Editing a minibinder against a Chloroflexota lipoprotein

A tryptophan on one strand of the target, a Chloroflexota lipoprotein, offers its broad ring to a three-helix minibinder. Nearby lie an asparagine-bearing loop and several glutamates. The structures and binding effects here are all computed, not measured, and may be mistaken.

Target sequence, possibly a single domain: MSKYTKICLLLSLFLFIYCHVPPSREIQNKDFTDLSSIIESSDRVLSLSYLDEKIEYSAEEENYISLKFEIVEKFIGSSKEGEIIFITFSKSYFDELTSQNKENISFSKENNYLFFLMGRAKKNTFPKKLGGSLWLNNGNPSIYEITDNKINIISNPLIIENLPEEFNNIQKISYSDFRKIILEKIIK

Starting binder: MRRIRRRIARALAEAVLDALASGRITYLEAQRIFKILLRFFPGQTPLMYAKWQEFQIRQYRRRRR

Folding the sequences together gives this model.
């Protein structure tokens, strides 16, 4: 399929959505998804150790922050345990994530983090100076802080205030149990 | 020509996010459409992810006002 044919199909899809699908309702937490759908839509699911490096930079009129991690355990994706990776955020989103939850959240070398991520090595070379990076699975509760086998979901307040019941229940179980649930859903 | 592709990519991303905000599509559908956009505009990956993140901030701030 030619590049122009693909572009035309994409534009036709947008025109159809805007012309034929009326606005129906406000966004609600039930529209975000469930755990199975987050797993299915993620390019990588990784347990990570934070290496205490935060890099702020600008590119093409946007401000970004990248965090440095080491992979502790791979659940989905082509990554290798022990590999060093970066995760990039919009600076405004990162600032909201870390300052507008009811308590300031900071990434710590003392904790591991389970991430649901987007990005593939061939297509995620930004920022070039870091050898590329991955991106958060946006619109979902995609960061799970792990402290002493306990889980704390890190997300912007919109998601936190509207978490589906499944995710509230996940915060009540151990990481060991959550890890088993994730592995079972991947196999199935 | 990169500037033109960037403008088109931004407009399409904002259109998807507007459809999401108005309830025309779900978050899962928006994610699927964004994956398609990333294949058509691979050089605009940072813009695409950043626009989604900025959308979430806007939605939170509108509710909090």
């Amino acid at each position: 399929m030619s590049k122009y044919t693909k572009i035309c199909l994409l534009l036709s899809l947008f025109l159809f959505i805007y012309c034929h699908v009326p606005p129906s309702r406000e966004i609600q937490n039930k529209d975000f998804t469930d755990l199975s759908s987050i797993i299915e839509s993620s390019d990588r699911v990784l347990s990570l150790s934070y290496l205490d490096e935060k890099i702020e930079y600008s590119a093409e009129e946007e401000n970004y922050i990248s965090l440095k991690f080491e992979i502790v355990e791979k659940f989905i994706g082509s990554s290798k345990e022990g590999e060093i990776i970066f995760i990039t955020f919009s600076k405004s989103y990162f600032d909201e994530l870390t300052s507008q939850n009811k308590e300031n959240i900071s990434f710590s070398k003392e904790n591991n983090y389970l991430f649901f991520l987007m990005g593939r090595a061939k297509k995620n070379t930004f920022p070039k100076k870091l050898g590329g990076s991955l991106w958060l699975n946006n619109g979902n509760p995609s960061i799970y802080e792990i402290t002493d086998n306990k889980i704390n979901i890190i997300s912007n307040p919109l998601i936190i205030e509207n978490l589906p019941e499944e995710f509230n229940n996940i915060q009540k179980i151990s990481y060991s149990d959550f890890r088993k649930i994730i592995l079972e859903k991947i196999i199935k | 020509m990169r500037r033109i592709r960037r403008r088109i990519a931004r407009a399409l991303a904002e259109a998807v996010l507007d459809a999401l905000a108005s309830g025309r599509i779900t978050y899962l559908e928006a994610q699927r459409i964004f994956k398609i956009l990333l294949r058509f505009f691979p050089g605009q990956t940072p813009l695409m992810y950043a626009k989604w993140q900025e959308f979430q901030i806007r939605q939170y701030r509108r509710r909090r006002r």

Every edit is to the binder, and each trial is compared with the parent sequence, the best design so far.

Trial 1 makes A15D, I25T, Y27F and Y49V, and computed binding holds about level. In helix 3, the smaller V49 keeps the target's W135 but gives up M118 and a backbone hydrogen bond to N138. D15 trades the target's Y18 for F14, T25 leaves I17, and F27 moves toward S37. The binder shifts, and new contacts from helix 2 may offset the losses. The parent sequence stays.

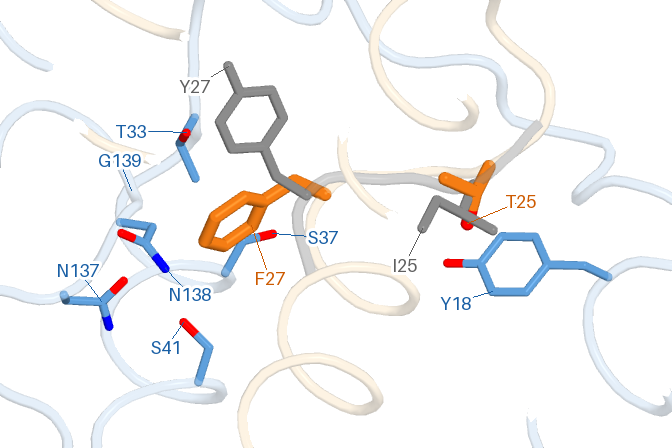
Y27F and I25T near the target's Y18, S37 and G139, with old side chains gray, new ones orange and target residues blue. In every panel, a dashed line is a polar contact in that particular model; a bond that most other predictions lack is treated as absent in the text.

Trial 2 tests R2Y, R6Y, L28N and R63F. Computed binding goes down sharply. Both helix 1 arginines form salt bridges with the target's E60, which uncharged tyrosines only graze, a likely cost. N28 stays marginal, and F63's added contact with the target's I27 does not rescue the set.

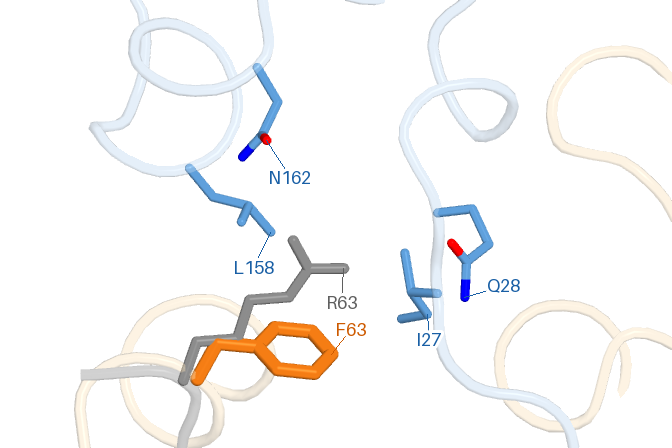
R63F beside the target's I27 and L158.

Trial 3, with L12M, Q53M, F55Y and R64E, sends computed binding far down, and the binder cannot be placed reliably. In the parent sequence, L12 rests against the target's F14, while F55 and R64 have no lasting partners. Q53, in helix 3, hydrogen-bonds to the target's N138 and S90 backbone. Methionine lacks the amide for this, making it a plausible culprit.

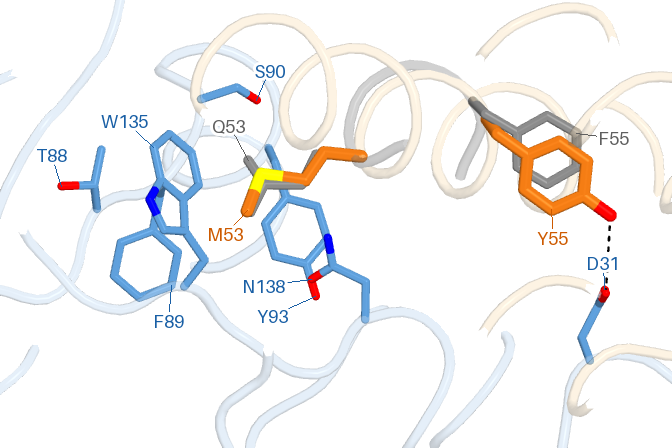
Q53M and F55Y with the target's S90, Y93 and N138.

Trial 4 combines Y27L, F41Y, T45I and Y49H, and computed binding goes up. H49 retains the target's M118 and W135, and its hydrogen bond to N138 is no longer a backbone one. A small ring with polar nitrogens may suit this partly greasy, partly polar spot. L27 keeps only the target's F32, Y41 leaves L10, and I45 brushes W135. No single edit can be credited, and all four enter the parent sequence.

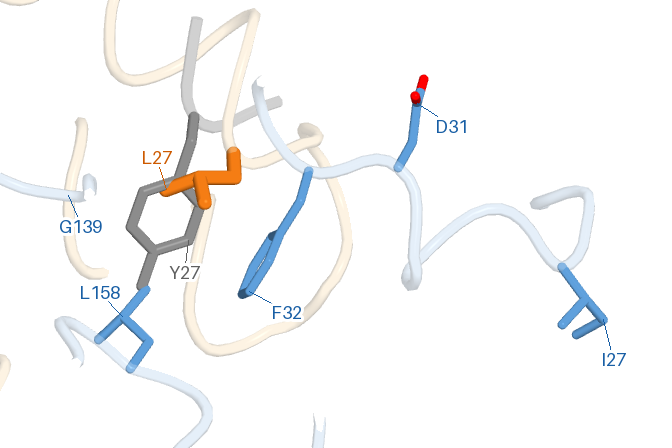
Y27L near the target's D31, F32 and G139.

In trial 5, K35R and W52F bring computed binding down steeply. R35, in helix 2, keeps the lysine's hydrogen bond to the target's S41 backbone and adds a salt bridge with D43. In helix 3, W52 covers the target's N138 and G139, whereas F52 reaches only N138. The smaller ring seems the likelier problem.

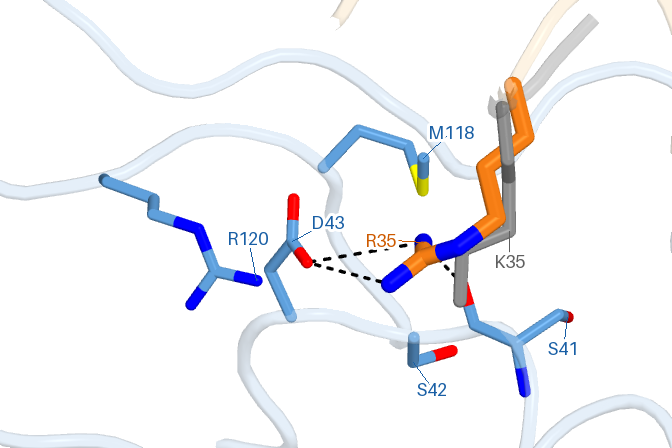
K35R among the target's S41, D43 and M118.

Trial 6 introduces R10K, E54T, I57H and R63Y. The result is a large drop in computed binding. K10 loses the arginine's salt bridge with the target's E62, and Y63 loses a hydrogen bond to the L158 backbone. H57 hydrogen-bonds to the target's E96 but leaves the Y93 ring. These losses apparently outweigh any relief from removing E54's negative charge beside the target's E62.

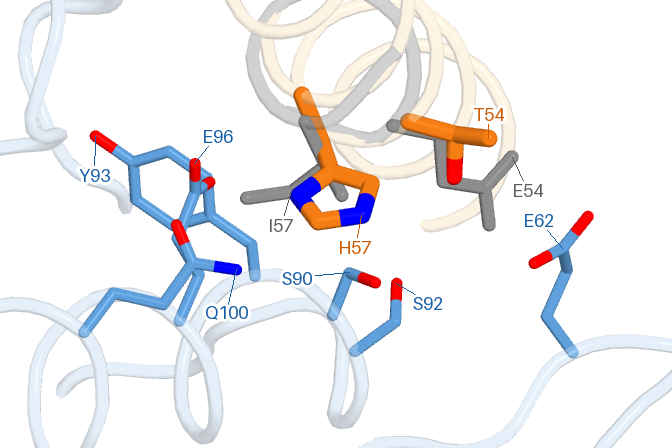
I57H and E54T with the target's E62, Y93 and E96.

Trial 7 makes R5N, L28E, Y41F and A50M, and computed binding falls a long way. N5 and F41 both reach the target's K6, E28 finds no partner, and M50 presses against the target's E62, Y64 and S90, which alanine only skims. These gains do not explain the fall, though methionine may crowd helix 3, since the binder's L47 loses touch with E62.

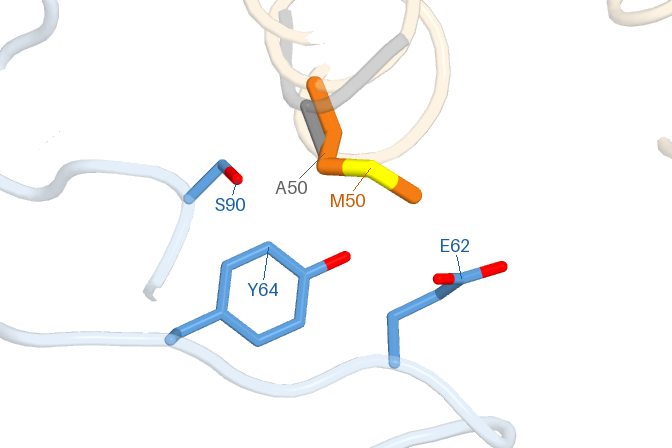
A50M against the target's E62, Y64 and S90.

With R6S, E29N, P46A and L47I in trial 8, computed binding goes down. The short, neutral S6 loses the salt bridge and backbone hydrogen bond to the target's E60, echoing trial 2. I47 slips off the target's E62, another possible cost. A46 preserves proline's contacts with the target's Y64, F126 and W135, and position 29 remains unengaged.

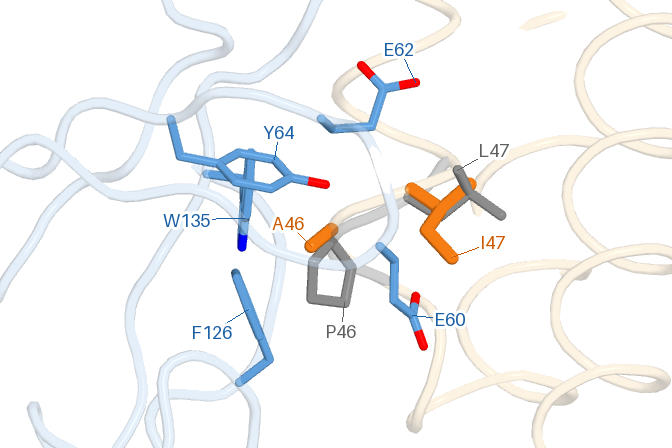
P46A and L47I near the target's E62, Y64 and W135.

Trial 9 tests K35L, L47V, Q53N and R61F. Computed binding goes far down, leaving no trustworthy model of the complex. L35 lacks lysine's hydrogen-bonding tip, F61 cannot form a salt bridge with the target's E96, and V47 shortens a side chain that meets E62. N53 keeps an amide but may be too short to link the target's S90 and N138.

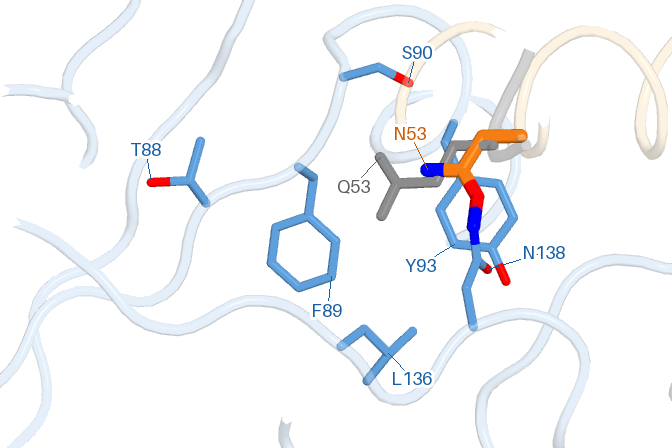
Q53N with the target's S90, Y93 and N138.

Trial 10 brings A19E, L20Q, I45R and R64H, with little change in computed binding. In a shifted complex, Q20 hydrogen-bonds to the target's R25 and D31, and H64 to E161. E19 is marginal and R45 makes no lasting contact. The gains may be cancelled as the binder's H49 loses its bond to the target's N138 and W52 leaves G139. The parent sequence stays.

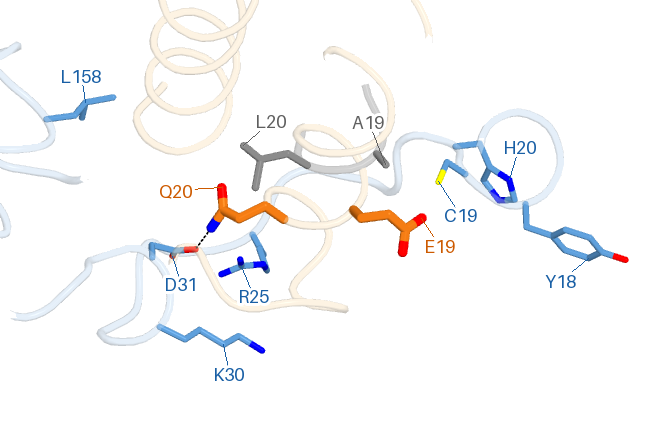
L20Q and A19E near the target's Y18, R25 and D31.

Trial 11 makes V16T, L27Q, F40A and R63Y, and computed binding is essentially unchanged. The binder shifts, and Q27 exchanges the target's F32 for D31 and a hydrogen bond to the G139 backbone, suggesting that polar side chains can fit here. A40 meets the target's L10, Y63 lies against L158, and T16 is unengaged. None is kept.

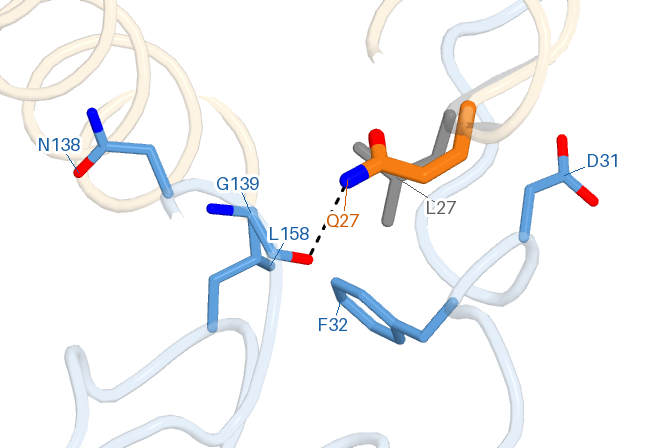
L27Q beside the target's D31, F32 and G139.

For trial 12 the edits are L27E, H49V, K51H and R61T. Computed binding drops heavily, and the binder's placement is uncertain. The edits remove the groups that form salt bridges with the target's E62 and E96, and add an acid near D31. Valine at 49 was tolerated in trial 1, so the charge changes are the stronger suspects.

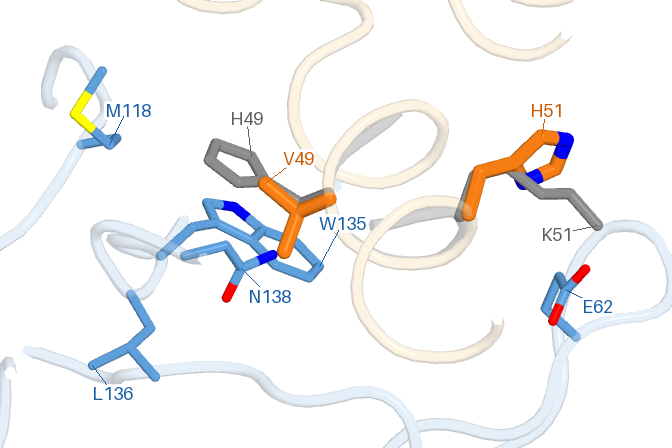
H49V and K51H with the target's E62, W135 and N138.

Trial 13 combines K35P, L47F, K51W and Q53L, and computed binding goes down a great deal, with no dependable bound arrangement. Proline may disrupt helix 2, and two bulky rings replace side chains that meet the target's E62, one through a salt bridge. Leucine cannot supply Q53's hydrogen bonds. Any of these could contribute.

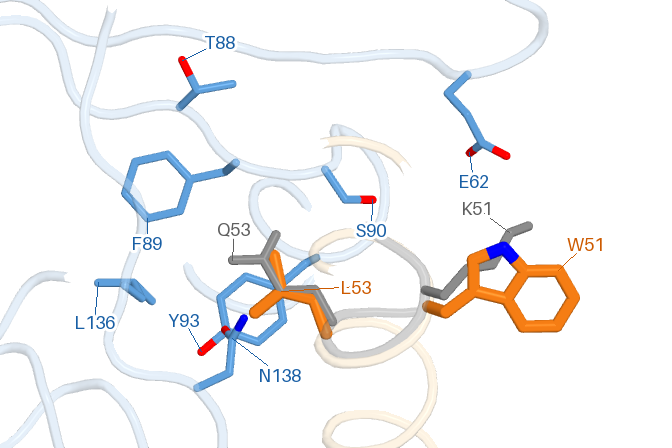
Q53L and K51W, laid onto the parent sequence's pose, near the target's E62, S90 and N138.

Trial 14 pairs F40A with I57V. Computed binding goes up. A40, in helix 2, lightly touches the target's L10 in place of a ring with no lasting contact. V57 stays against the target's Y93 but withdraws from E96, perhaps sparing that charge a greasy neighbor. The contacts explain little, and F40A was also part of the level trial 11. Both edits join the parent sequence.

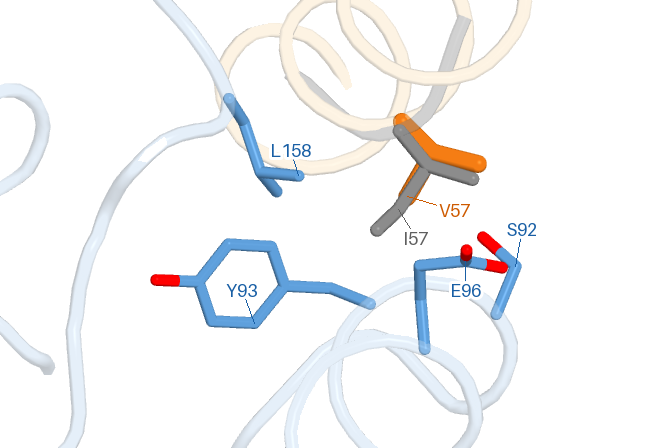
I57V beside the target's Y93 and E96.

In trial 15, K35R and I36G leave computed binding about where it was. R35 lies against the target's S41 and M118 without lysine's hydrogen bond, and position 36 stays peripheral. This tolerance of arginine points further toward W52F as the problem in trial 5. Neither edit is kept.

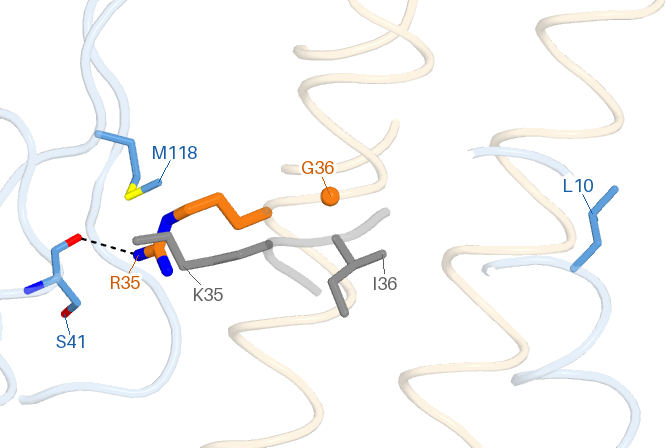
K35R and I36G with the target's L10, S41 and M118.

The best design is that of trial 14, carrying Y27L, F40A, F41Y, T45I, Y49H and I57V. Its computed binding is above the start's, and its interface is confidently modelled.

Final binder: MRRIRRRIARALAEAVLDALASGRITLLEAQRIFKILLRAYPGQIPLMHAKWQEFQVRQYRRRRR

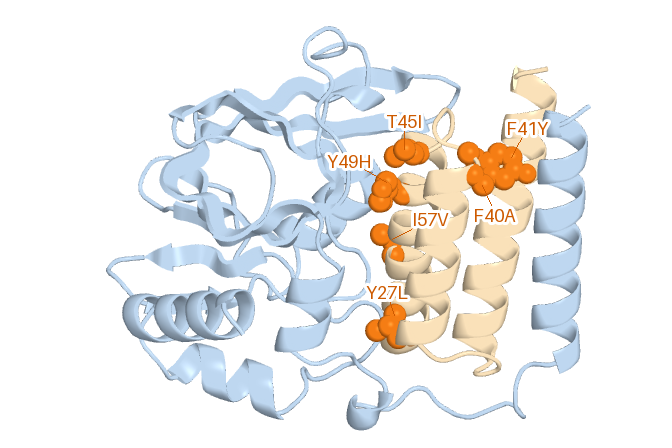
The final complex, with the target pale blue, the binder pale orange and the changed side chains as orange spheres.

The predictions favor an interface carried by helix 3. The binder's P46 and H49 lie on the target's W135, the broad W52 covers N138 and G139, and the Q53 amide links S90 and N138. Small side chains appear to suit position 50, beside the target's Y64, and a compact hydrophobic one suits 57, against Y93. Nonpolar residues of helices 1 and 2 cover the target's F14, while position 35 accepts lysine or arginine.

They also favor positive charges facing the target's glutamates: R2 and R6 at E60, K51 at E62, and R61 at E96. Removing those charges, replacing Q53, shrinking W52 or enlarging A50 is best avoided, since each accompanied lower computed binding, though always alongside other edits.